Substitutions in a minibinder against a Candidatus Gottesmanbacteria nucleotidyltransferase

Target nucleotidyltransferase: MENPLKEKTTKQYQDLQKAIARLKETLALPPTRVHKDATIKRFELCFELAWKLLQSVCRLEGSESVGIRTIIRSAAQLEVIDDPSAWMSLLDARNETVHMYNESVADKVYEQTKNLVPLVEALLRKTEEILTNESIDQTR

Starting minibinder: QEPISREEFAALAKELYDSNDLFDNAEEVAKKYEAIVEKYPGYPKPESEDDAITYVATVAVRADDQ

All structures and binding effects described here are computed predictions, not measurements.

The first mutant combines D24S, D50E and A57E and is expected to reduce affinity relative to the starting design, which serves as the reference. In the reference, loop residue D24 forms a salt bridge with target K18. In helix 3, D50 pairs with target R22 and R42, and A57 grazes target L45. Serine removes a charge pair, and E57 would put a charge beside a leucine. Either could be costly, but the mutant has no reliable pose to confirm this.

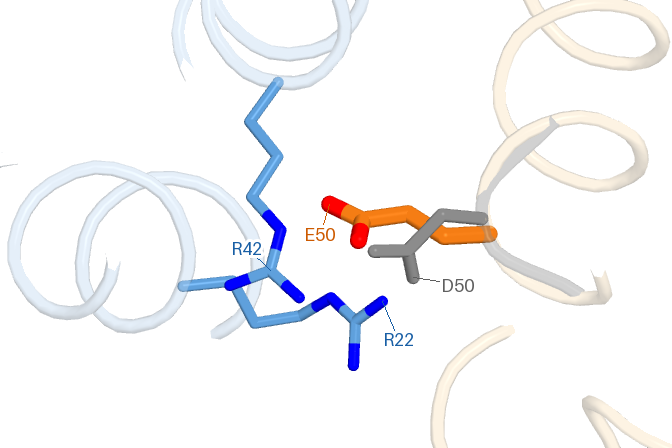
D50E near target R22 and R42, overlaid on the reference pose, with the old side chain gray, the new one orange and target residues blue. Here and below, any dashes link polar atoms that lie close in one sampled model; the description keeps to bonds found in a majority of the models.

With N20G, F23M and D24K, affinity is expected to fall. All three change the binder loop, where N20 makes a backbone hydrogen bond to target K11 and F23 rests against target D15, K18, A19, R22, L45 and L49. The new contacts are uncertain. Methionine lacks the broad ring that covers this patch, and K24 would plausibly repel the target's K18.

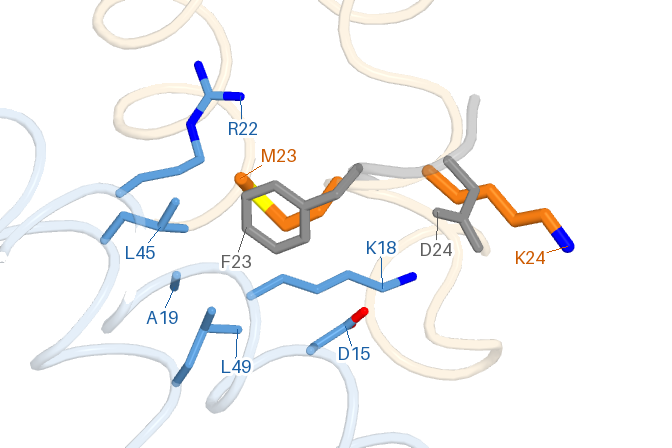
F23M and D24K with target D15, K18, A19, R22, L45 and L49.

D18L with F23H is also expected to reduce affinity. Binder D18, in helix 1, only brushes target K11, so the extensively packed F23 is the likelier source of the loss. Histidine keeps a ring but is smaller and more polar, which may suit the target's alanine and leucines poorly. The mutant cannot be placed with confidence.

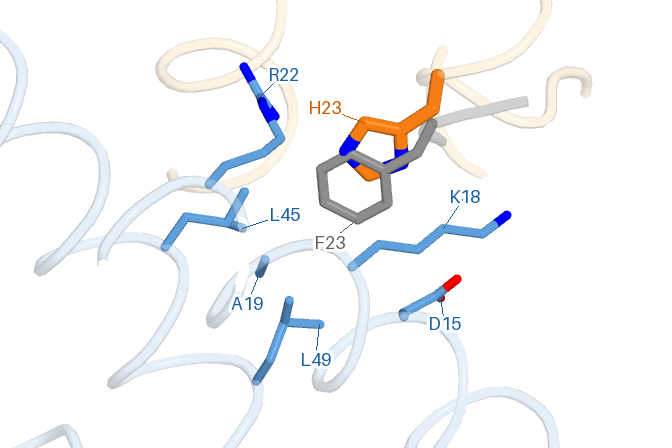
F23H with target D15, K18, A19, R22, L45 and L49.

Y17L, F23Y, T54S and R62L together lower the expected affinity, and no dependable complex emerges. In the reference, Y17 lies against target L49, T54 against target K41 and L45, and R62 forms a salt bridge with target E48 while sitting near the like-charged target R94. The mutant trims side chains, gives up that bridge and adds a hydroxyl to the ring at 23. These effects cannot be separated.

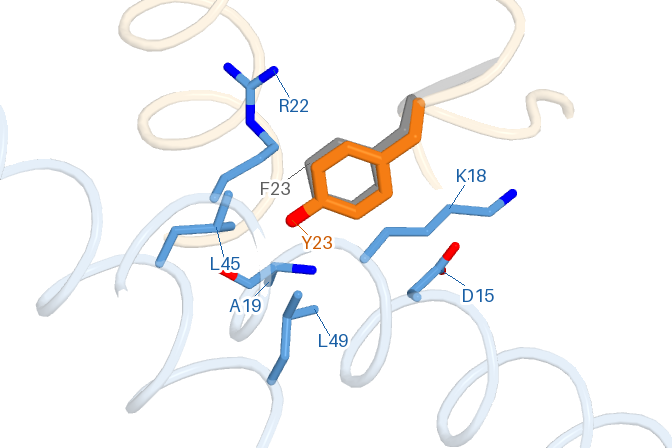
F23Y overlaid on the reference pose, with target D15, K18, A19, R22, L45 and L49.

The pair D51Y and T58I, both in helix 3, is expected to enhance affinity and becomes the reference. Binder position 51 trades a salt bridge with target K41 for packing against it, and I58 packs against target E48, which threonine scarcely reached. Lysine and glutamate have nonpolar stems, and covering them may explain the gain. Elsewhere, A57 settles onto target L45, D65 replaces D64 as the partner of target K52, and V61 and D65 lose contact with target W51.

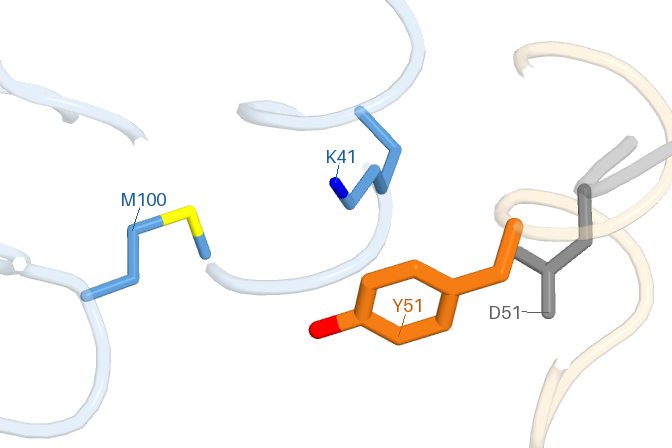
D51Y with target K41 and M100.

Adding Y17V, D50Q, A57V and D65E is expected to enhance affinity further, and this mutant takes over as the reference. The pose shifts. V57 extends the packing of alanine from target L45 to L49. E65 leaves the target K52 that aspartate engaged, lying against target W51 and I68 and forming a salt bridge with target R94. Position 17 swaps a hydrogen bond to target D15 for a backbone bond to target K11, while N20 and L22 gain backbone bonds to K11 and D15, respectively.

There are apparent costs. Q50 gives up the bridges to target R22 and R42 and leans on target K41, R62 loses its bridge to target E48, and D21 comes near the like-charged target D15. The new packing and hydrogen bonds presumably outweigh these, though no single substitution can be credited.

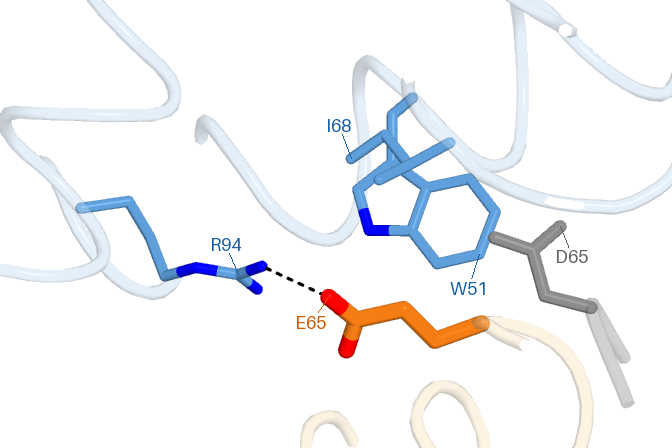
D65E with target W51, I68 and R94, the old binder overlaid on the new pose.

A large drop in affinity is expected from L22F, F23W, Y51F and V61P. Binder L22 and F23 both lie against target D15, Y51 covers target K41, and V61 meets target E48, W51 and K52. No trustworthy pose results. Larger rings may crowd the loop, and proline probably distorts helix 3, so little can be concluded about removing the hydroxyl of Y51.

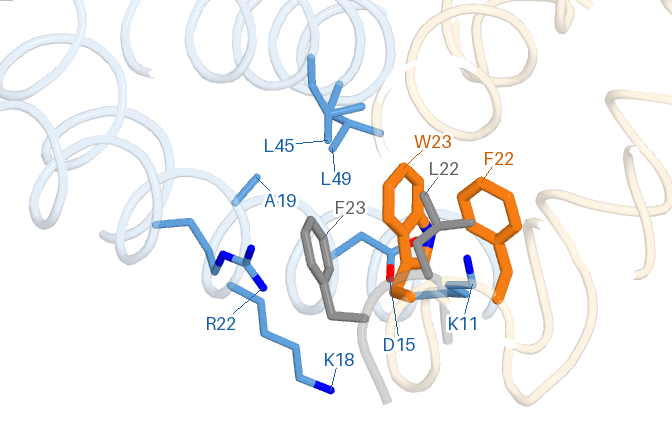
F23W and L22F overlaid on the reference pose, with target K11, D15, K18, A19, R22, L45 and L49.

The mutant carrying Y51D, T54F, E65D and Q66V is expected to reduce affinity sharply. D51 recovers its salt bridge to target K41 in place of ring packing, and F54 touches target E44 as well as K41. D65 only skims target W51, losing the contacts of glutamate with target I68 and R94, while position 66 has no stable contact before or after. The shorter reach of aspartate at 65 is a plausible cause, and the restored bridge does not make up the overall loss.

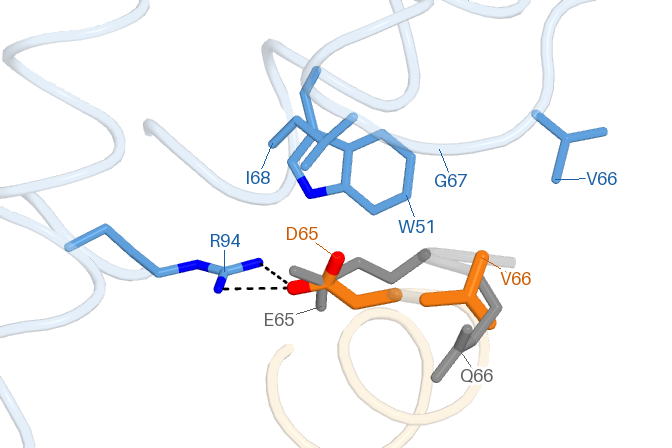
E65D and Q66V with target W51, V66, G67, I68 and R94.

N20Q, V57S, E65D and Q66I likewise give a much lower expected affinity, this time without a credible pose. Binder N20 bonds to target K11 through the backbone, and Q66 has no steady partner. The more evident risks are a small polar serine where V57 meets target L45 and L49, and again a shortened acid opposite target R94.

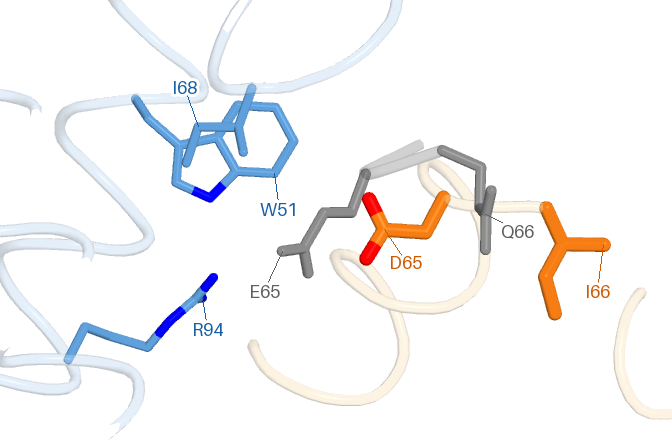
E65D and Q66I overlaid on the reference pose, with target W51, I68 and R94.

For D21Y, I53W and V61F, the expected reduction in affinity is large. Binder D21, although close to target D15, forms a salt bridge with target K18 that tyrosine cannot make. I53 touches target L45, where tryptophan may be too bulky, and V61 lies against target E48, W51 and K52. With the new arrangement unresolved, the effect of the ring at 61 remains unknown.

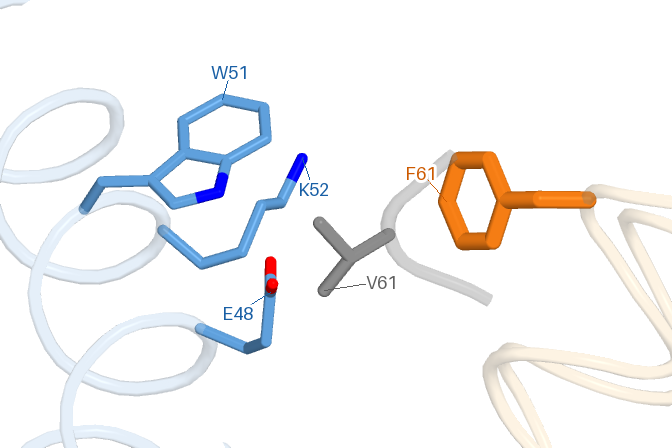
V61F overlaid on the reference pose, with target E48, W51 and K52.

Combining Y51N, V57R and D64N is expected to weaken binding greatly. The mutant has no well-defined placement, but each substitution threatens an existing contact. N51 offers less surface to target K41, R57 brings a long charged side chain to target L45 and L49, and N64 removes the charge that pairs D64 with target K52.

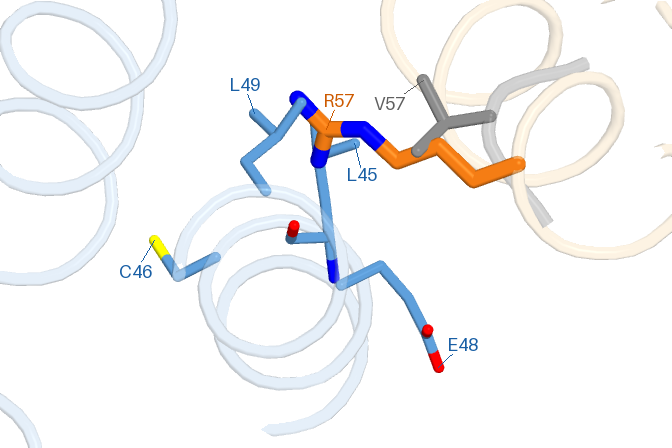
V57R overlaid on the reference pose, with target L45, C46, E48 and L49.

D21L and I53V are expected to reduce affinity substantially. Leucine would relieve the charge repulsion with target D15 but forfeit the bridge to target K18, and valine shortens the side chain that reaches target L45. The bridge may matter more than the repulsion, although the uncertain pose and the paired substitution leave this open.

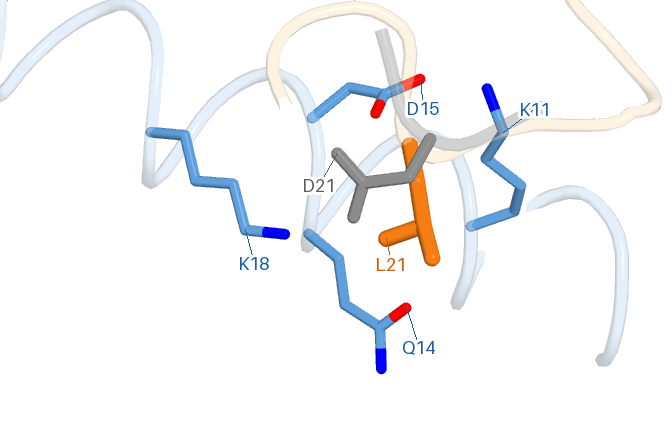
D21L overlaid on the reference pose, with target K11, Q14, D15 and K18.

Expected affinity falls steeply with D21E, L22M and E65R, and the binder finds no clear position. The loop substitutions keep the acidic and hydrophobic character of residues facing target K18 and D15 but alter their shape. E65R is more drastic, since it would turn the salt bridge with target R94 into a meeting of positive charges.

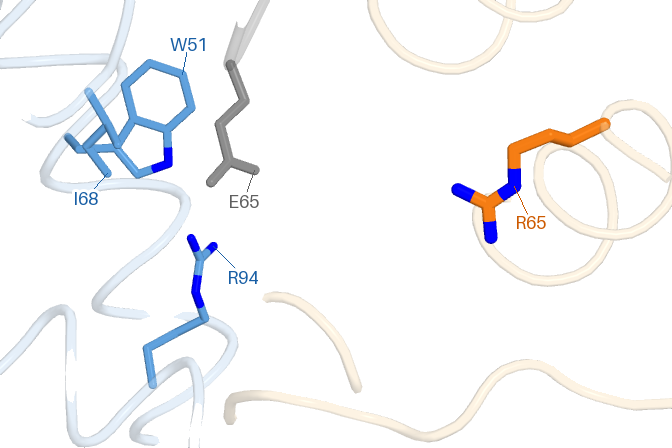
E65R overlaid on the reference pose, with target W51, I68 and R94.

The set D18N, D21E, L22M and E65D is expected to reduce affinity by a wide margin. Binder D18 has only marginal contact with target K8 and K11, and the loop substitutions repeat those of the preceding mutant. The pose is again unreliable. Since this set keeps a negative charge at 65, either reach toward target R94 matters as well as charge, or the helix 1 and loop changes are themselves poorly tolerated.

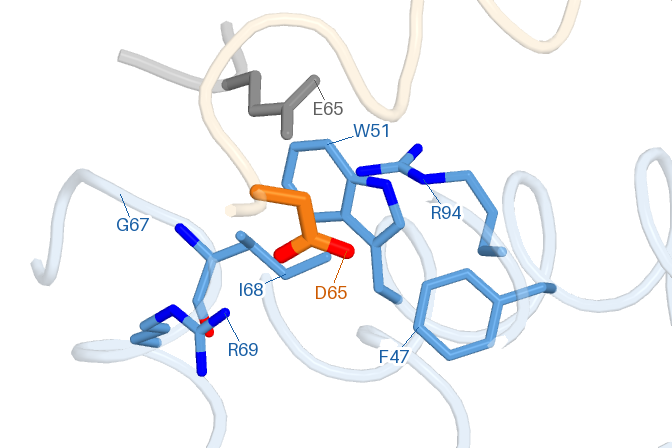
E65D overlaid on the reference pose, with target F47, W51, G67, I68, R69 and R94.

D18L, T54P and I58V bring a major expected loss of affinity. Binder T54 lies against target K41 and I58 against target E48. Proline within helix 3 removes a backbone hydrogen bond donor and could misalign the contact face, while valine offers less packing surface. Both explanations are inferences, as the complex is not confidently modelled.

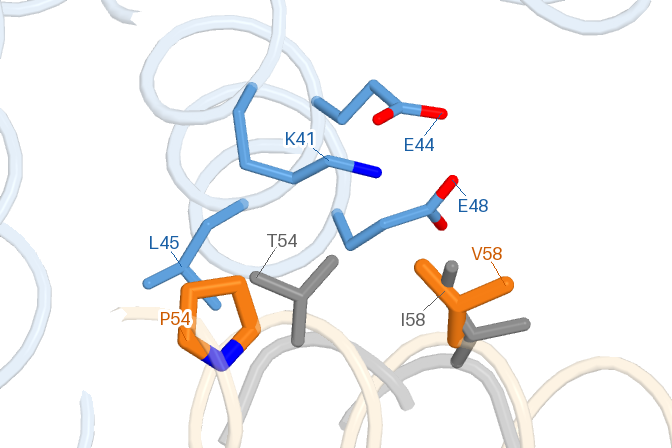
T54P and I58V overlaid on the reference pose, with target K41, E44, L45 and E48.

D18S, Q50E and V61Y are expected to enhance affinity greatly, and the mutant becomes the reference. S18 remains peripheral, just touching target K11. E50 leaves target K41 and restores the salt bridges to target R22 and R42, so glutamate here was probably not the fault in the first mutant, though the background differs. Y61 keeps the contacts of valine with target E48 and K52 and exchanges target W51 for L49. R62 regains its bridge to target E48, while I53 loses contact with target L45. Restored charge pairing and a broad ring at 61 may both contribute.

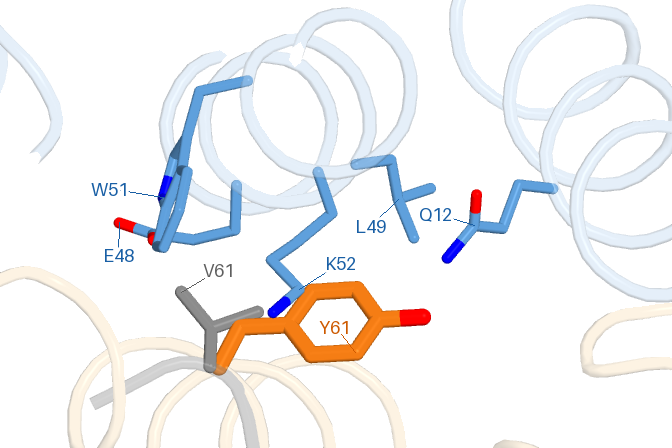
V61Y with target Q12, E48, L49, W51 and K52.

This mutant is the best overall, with a confidently modelled interface and a far higher expected affinity than the start. It carries Y17V, D18S, D50E, D51Y, A57V, T58I, V61Y and D65E.

Final minibinder: QEPISREEFAALAKELVSSNDLFDNAEEVAKKYEAIVEKYPGYPKPESEEYAITYVVIVAYRADEQ

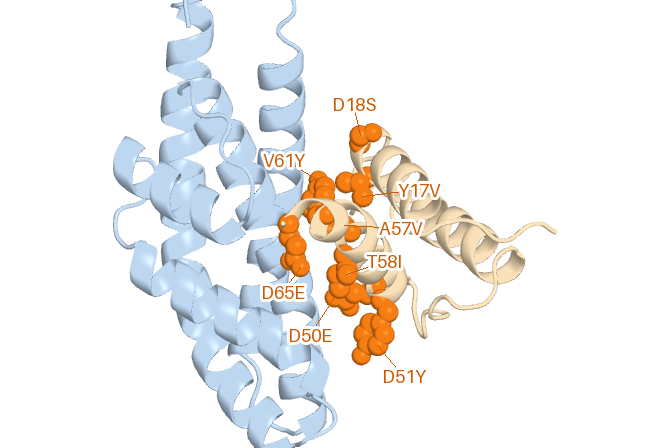
The final complex, with the target pale blue, the binder pale orange and side chains that differ from the start as orange spheres.

The predictions favor a binder that covers the target's L45 and L49 and the stems of nearby charged residues, with acids around that patch. In the binder loop, this means phenylalanine at 23, leucine at 22, aspartates at 21 and 24 facing target K18, and backbone hydrogen bonds to target K11 and D15. Along helix 3, they favor tyrosine at 51 and threonine at 54 against target K41, a compact hydrophobic residue at 57, and tyrosine at 61 across target E48, L49 and K52. The preferred charge pairs are binder E50 with target R22 and R42, binder R62 with target E48, binder D64 with target K52, and binder E65 with target R94.

They disfavor replacing F23, removing the loop acids, placing polar or charged residues at 57, shortening or reversing the acid at 65, and putting proline in helix 3. Every substitution was tested alongside others, so these preferences are inferred from combinations.